# Shaping a minibinder for ChpT

A phenylalanine lies beside an arginine at one end of a largely hydrophobic, helical surface of ChpT, a protein phosphotransferase from Alphaproteobacteria. A 75-residue minibinder laid two helices along this surface. All structures and binding effects described here were computed, not measured.

Target sequence: MQTDLPETEADLAALVGSRLCHDLISPLGAIGNGVELLTMSGVAMSPELQLIAESIASANARVKFFRIAFGQASAEHRLGRPELVTLMKALSQGGRMAYDWQVEGDQPRRAVKLAFLAILCLEPALPRGGTITIRHEDGAWLVSARAERTKSDPALWANLDGEPSAISPAQVQFALLPRAAAAQGRALRWEISDTGAAIAF

Starting binder: MARYRNRSGGGLEDDALYELYEIAKSAYKVARLLYRLLRSRGDDSEIIRAIERAIDRFYDAYEDLADILRRSRRR

Structure prediction before any mutation:
Amino acid sequence: MQTDLPETEADLAALVGSRLCHDLISPLGAIGNGVELLTMSGVAMSPELQLIAESIASANARVKFFRIAFGQASAEHRLGRPELVTLMKALSQGGRMAYDWQVEGDQPRRAVKLAFLAILCLEPALPRGGTITIRHEDGAWLVSARAERTKSDPALWANLDGEPSAISPAQVQFALLPRAAAAQGRALRWEISDTGAAIAF
Amino acid sequence: MARYRNRSGGGLEDDALYELYEIAKSAYKVARLLYRLLRSRGDDSEIIRAIERAIDRFYDAYEDLADILRRSRRR
Repeated sequence: MQTDLPETEADLAALVGSRLCHDLISPLGAIGNGVELLTMSGVAMSPELQLIAESIASANARVKFFRIAFGQASAEHRLGRPELVTLMKALSQGGRMAYDWQVEGDQPRRAVKLAFLAILCLEPALPRGGTITIRHEDGAWLVSARAERTKSDPALWANLDGEPSAISPAQVQFALLPRAAAAQGRALRWEISDTGAAIAF
Repeated sequence: MARYRNRSGGGLEDDALYELYEIAKSAYKVARLLYRLLRSRGDDSEIIRAIERAIDRFYDAYEDLADILRRSRRR
């Protein structure tokens, strides 16, 4: 029997987000194909066309990232390091954030989902950009951020302790991550300072 | 209790759904421009038809996201 949970709004947002991400990947690919067609037909690669091509590639990478973060993960689905490194590199080229995937080998998609949700939690702490590094050693995951200055929001981050309704989270990932980690039997630890932040599980 | 006074103006803009909305909206605009450019050059009709379908998909997506974001604000 299913019951109505306090995180129903966040769960609905994740479901809708996952479905829309799935629906956007093919259309974003079509734009990329159209840009390629223009250049093959003799249109010069102007700075404007180059910006369009890069923006669409960046958007497509971001949509794929959201699909993994918000989507359901079967127990048997795994993601390989080459695919994940390629995705992180594409995400890094689109803005002020650098994403450094240091995890070796293939990983269960369910664990990658937690890592991606952790990335989403770290991003608001880096309003001027920074580097997010993802490590996995001896069964433990560490997702850490380093920047010249972080933006601390103790009330927002307290949601990671799993105390719902103490303060309504402004960003859905702060409700989703603790629930997904608990469902996988993983305990969350977090810290935030003036120059860094980290989430471990 | 003053619900309206305690709501932050920045919370909605930081939402992952709002980011998807901005992506879909921007992609819609780019796809329409690209469609017009390709049509004016008489390029491959199969790729042009795919872009035409993409325009519809982007429009539907960002309208759906706009509705969801509006509803979450009114609560």

Each variant was made from, and compared with, the working design, initially the starting binder. Changes always refer to binder residues.

## Around the target's F66

In D15V/L20Y/F58W, loop residue D15 had grazed target A170 and Q171, L20 in helix 1 had touched target G17, C21 and F66, and F58 in helix 2 had covered target L24, P27, L28 and I31. The result was a large predicted loss, with no reliable pose. Either enlarged side chain may have crowded its site.

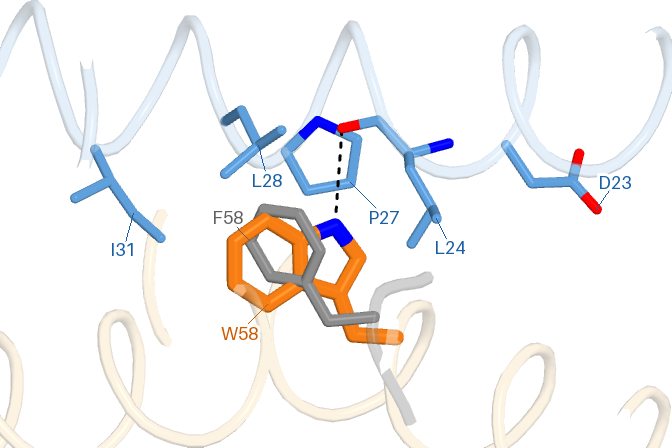
F58W near target L24, P27, L28 and I31, with the old side chain gray, the new one orange and target residues blue. Only one of the repeated predictions is pictured each time, with dashes for its possible hydrogen bonds; the discussion ignores those that don't recur across predictions.

A16I/L20F enlarged L20 along with A16, which had rested against target F66 and F70. Predicted binding was sharply reduced, and the binder's placement became uncertain. Added bulk may have held helix 1 away from the surface.

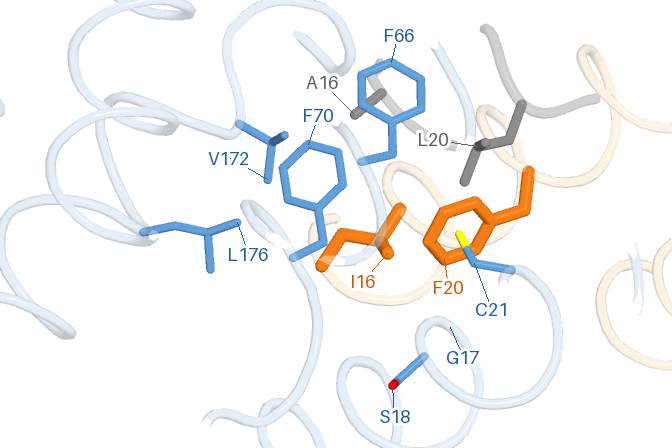
A16I and L20F near target G17, C21, F66 and F70.

L20W/S72Y paired another replacement of that leucine with one at S72, which had brushed target E9 from helix 2. This was expected to hurt greatly, and no dependable pose emerged. Every aromatic at binder position 20 had accompanied a loss, suggesting limited room, though none was tested alone.

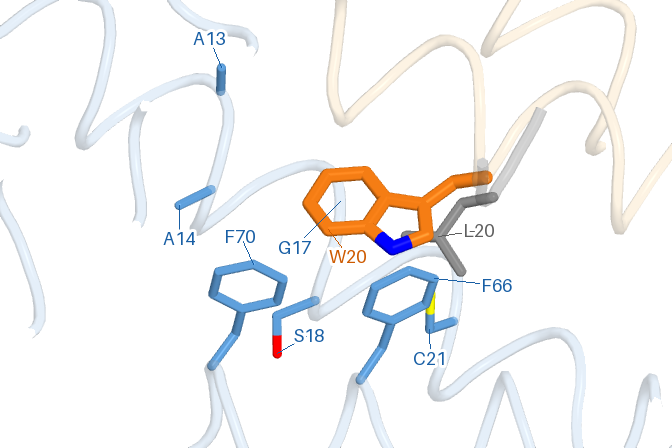
L20W near target G17, C21 and F66.

## Along helix 1 and its flanking loops

I23F/L34F altered two helix 1 residues: I23 had met target R62 and V63, and L34 had nestled among target I31, G34, V35 and L38. A large predicted loss followed, without a credible pose. Rigid rings may have fitted poorly where aliphatic side chains had meshed with the target's helices.

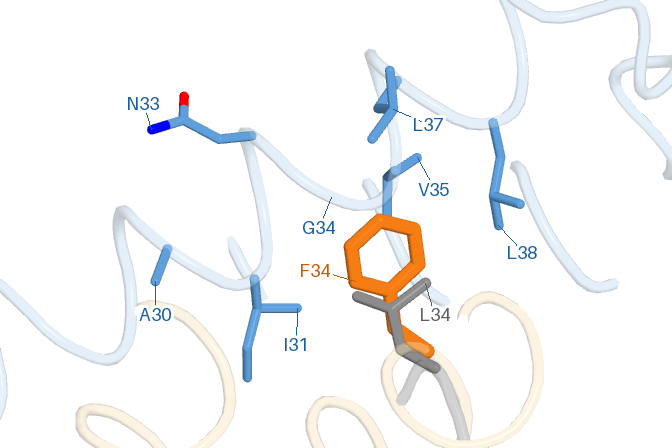
L34F, overlaid on the earlier pose, near target I31, G34, V35 and L38.

L38F/D43S changed binder L38, which had touched target L37 and L38, and loop residue D43, which had skimmed target L37 and S41. Predicted binding was reduced. The phenylalanine met target G34 and L38, while the serine made no lasting contact. Binder L34 lost those same partners, so the ring may have displaced its neighbor.

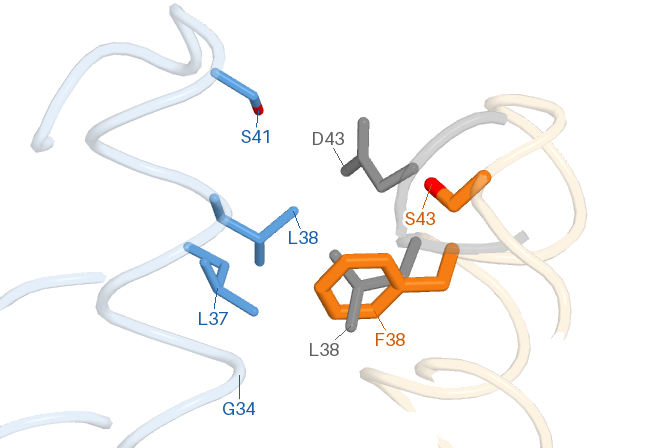
L38F and D43S near target G34, L37, L38 and S41.

D15I/L20A revisited the aspartate near target A170 and the leucine against target F66. It gave a large predicted loss and no trustworthy pose. Alanine may have left a cavity, which would make leucine's size a good match, but losing D15 could also have mattered.

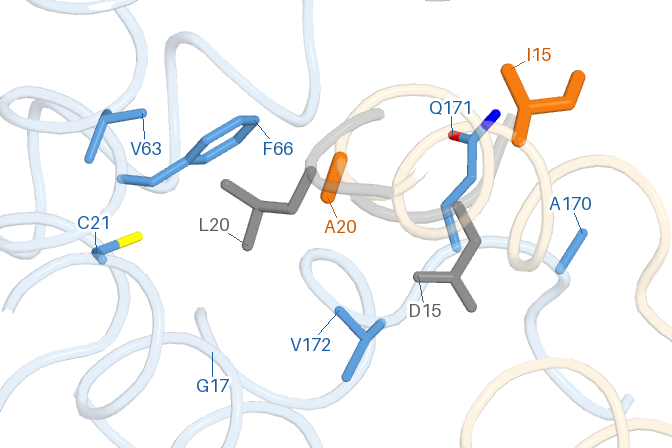
D15I and L20A, overlaid on the earlier pose, near target C21, F66, A170 and Q171.

## Facing the target's I31 and L37

In A31G/R41E/I47L, binder A31 had touched target I31, R41 had hydrogen-bonded to target S41 and lain against V43, and I47 in helix 2 had met target L37. Predicted binding was greatly reduced, leaving the pose unresolved. Glycine can loosen a helix, and glutamate lacks arginine's hydrogen-bond donors; either might have been responsible.

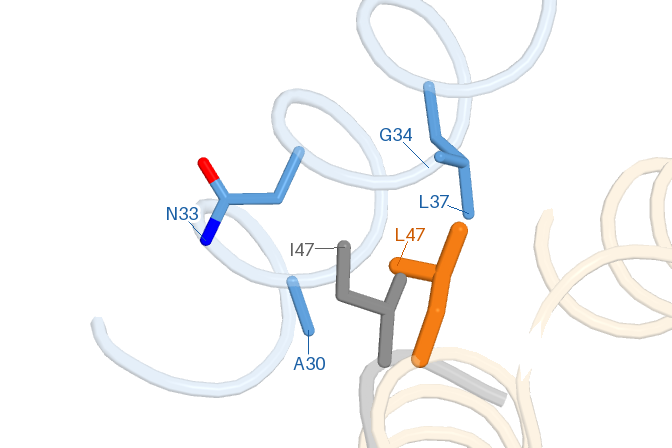
I47L, overlaid on the earlier pose, near target A30, N33, G34 and L37.

A31F/D43L/I47L replaced the alanine facing target I31 and the two residues near target L37. These changes were expected to hurt severely, and no convincing pose was found. A ring may have been too large for a space suited to alanine.

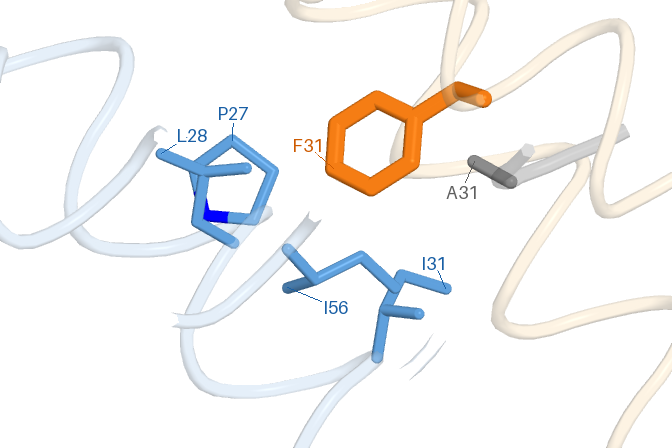
A31F near target P27, L28, I31 and I56.

I23V/A27L/I47P changed I23, beside target R62 and V63; A27, lightly touching target L28 and I31; and I47, against target L37. The predicted loss was large, with no settled pose. Leucine could have crowded the interface, valine weakened packing, or proline distorted helix 2.

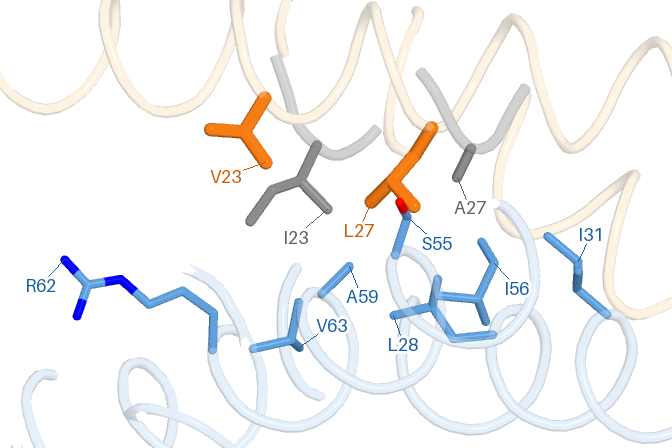
I23V and A27L, overlaid on the earlier pose, near target L28, I31, R62 and V63.

## The helix ends and the target's S55

A16P/L33A changed the alanine against target F66 and F70, and a helix 1 leucine with no persistent target contact. Predicted binding was improved, and this became the working design. P16 kept both phenylalanines and added target V172, while A33 remained out of contact. Proline suits the start of a helix and may have offered a compact surface that isoleucine could not, although L33A might have contributed.

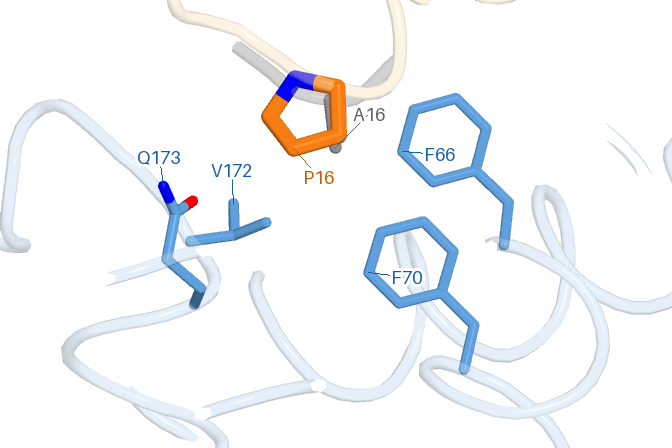
A16P near target F66, F70 and V172.

In V30D/S72R, V30 had only grazed target I31 and I52 in the updated model, and S72 had no regular partner. The pair gave a predicted gain and was carried forward. The pose shifted, and D30 lay against target I52 and I56 while hydrogen-bonding to S55, as binder S26 now did too. R72 formed a salt bridge with target E9 and a hydrogen bond to the backbone of P169. Either set of polar contacts could explain the gain.

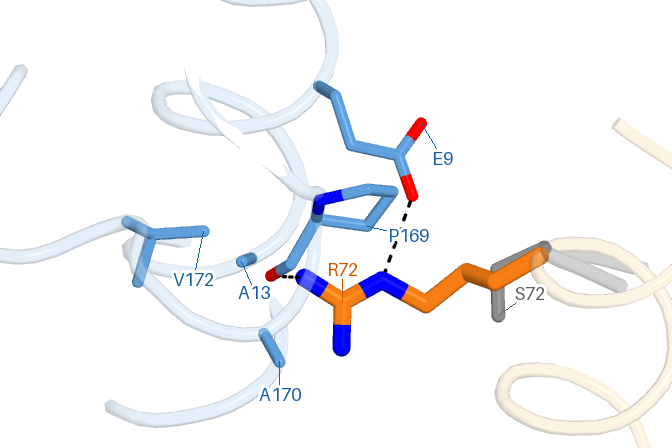
S72R near target E9, P169 and A170.

## Helix 2 and the binder's tails

D14N/I47L changed a loop aspartate now touching target P124 and the isoleucine against target L37. Predicted binding was essentially unchanged, so the working design stayed. N14 kept its partner, and L47 met target G34 as well as L37. This tolerance suggested that I47L had not driven the earlier losses.

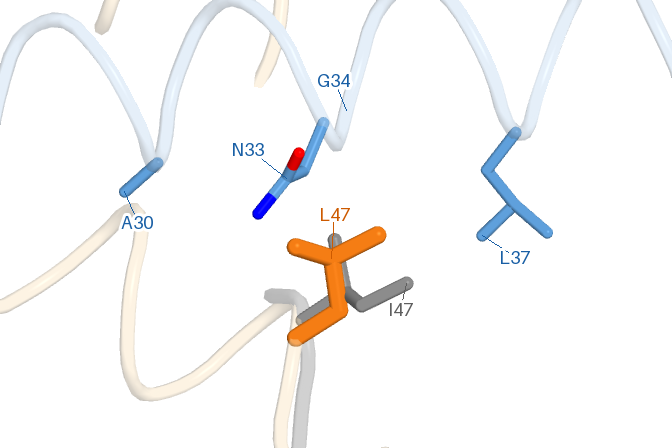
I47L near target G34 and L37.

G9E/A61V altered a loop glycine skimming target E123, P124 and P127, and a helix 2 alanine just reaching target L20 and L24. It was expected to make little difference and was not kept. V61 settled against both leucines, while E9 of the binder found no stable partner. Lost contacts, including binder S26's hydrogen bond to target S55, may have offset the added packing.

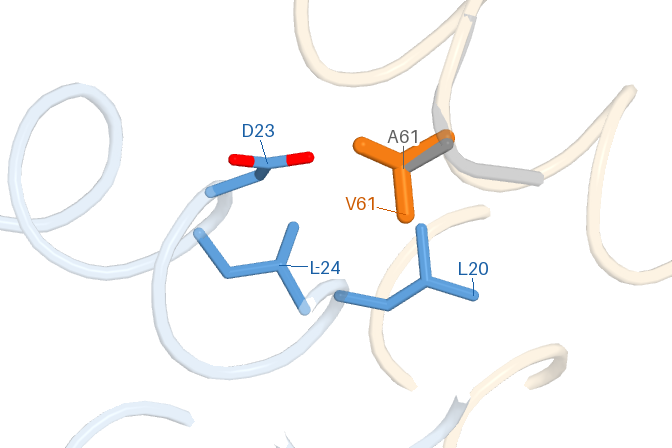
A61V near target L20, D23 and L24.

R3Q/R75A removed arginines from both tails: R3 had brushed target E48, L51, I52 and S55, and R75 had no consistent contact. Predicted binding stayed about level, and neither change was adopted. Q3 had no lasting partner and A75 only grazed target E9, suggesting that these arginines contributed little.

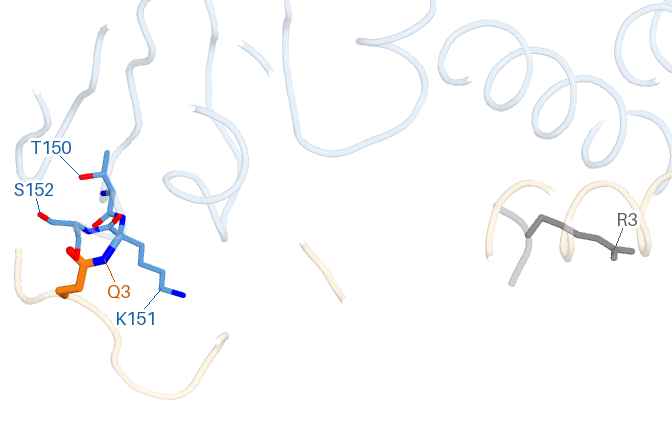
R3Q near target T150, K151 and S152, with the old binder overlaid on the new pose.

## Across both helices

In E19Q/L38A/A61V, binder E19 had touched target F66 and formed a salt bridge with R62. Binder L38 had met target L37 and L38, and A61 had skimmed target L20 and L24. The combination was expected to help and became the working design.

Q19 kept only target F66, A38 kept target L38, and V61 met target L24. The pose shifted, bringing binder P16 to target V16 and binder L17 to target L12 and L15. A smaller residue at binder position 38 may have let the helices reseat, consistent with the loss seen with phenylalanine. No change was isolated, but the salt bridge appeared dispensable in this combination.

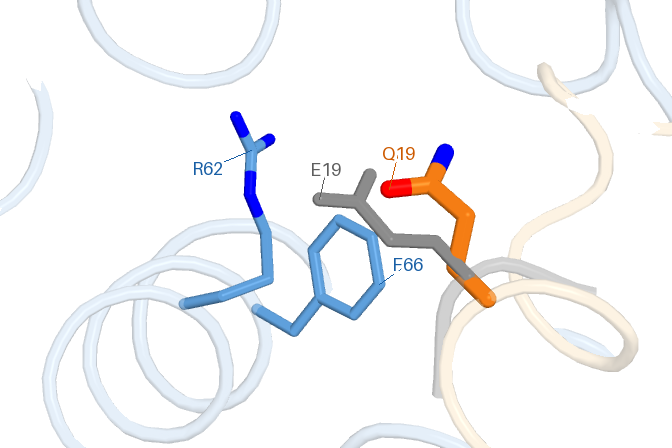
E19Q near target R62 and F66.

I23P/I47M/I68K replaced isoleucines that had touched target A59, R62 and V63 (I23), L37 (I47) and T3 (I68). A large predicted loss ruled it out. P23 lost target V63, M47 met target L37 and L38, and K68 reached target L15 but lay close to the positively charged R19. Binder P16 also lost target V16 and F66. Charge repulsion and a mid-helix proline were both plausible causes.

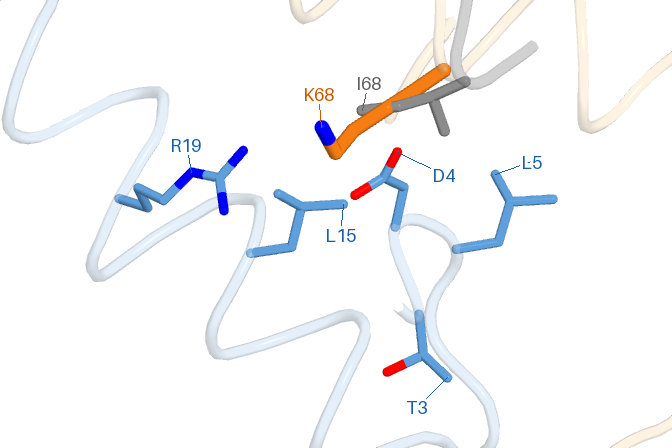
I68K near target T3, L15 and R19.

R36H/L37W/D67S changed R36, which had grazed target E48; binder L37, which had lain against target E48 and L49; and D67, which had brushed target Q2. Predicted binding was about the same, and the working design was retained. H36 had no regular contact, W37 kept target L49, and S67 hydrogen-bonded to target Q2. These positions may have been peripheral enough to tolerate substitution.

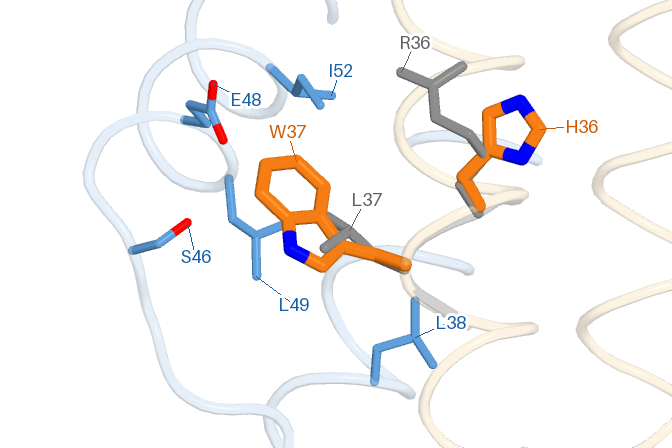
R36H and L37W near target E48, L49 and I52.

## What the ChpT surface wants

The best design carried A16P/E19Q/V30D/L33A/L38A/A61V/S72R, with a confidently modelled interface and a large predicted gain over the start.

Final binder: MARYRNRSGGGLEDDPLYQLYEIAKSAYKDARALYRLARSRGDDSEIIRAIERAIDRFYDVYEDLADILRRRRRR

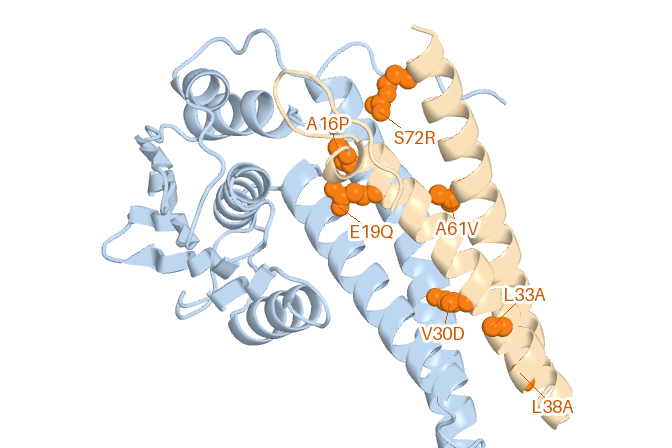
The final complex, with the target pale blue, the binder pale orange and side chains that differ from the start shown as orange spheres.

Since changes came in groups, the preferences at single positions remain inferences. The predictions favored a closely fitted hydrophobic core. On helix 1, that meant compact P16 against target F66 and F70, L20 against target C21 and F66, I23 against target A59, R62 and V63, small A31 opposite target I31, and L34 over target G34 and V35. Alanine sufficed at binder position 38. On helix 2, F58 covered target L24, P27, L28 and I31, V61 met target L24, and position 47 accepted isoleucine or leucine against target L37.

Around this core, the favored design matched polar partners. Binder S26 and D30 hydrogen-bonded to target S55, and binder R41 to target S41. Salt bridges joined binder R57 to target D23 and binder D64 to target R19, while the long side chain of binder R72 reached target P169.

The predictions argued against aromatics at binder positions 20, 23, 31, 34 and 38, against shrinking L20 or I23, against proline at positions 23 and 47, and against positive charge near target R19.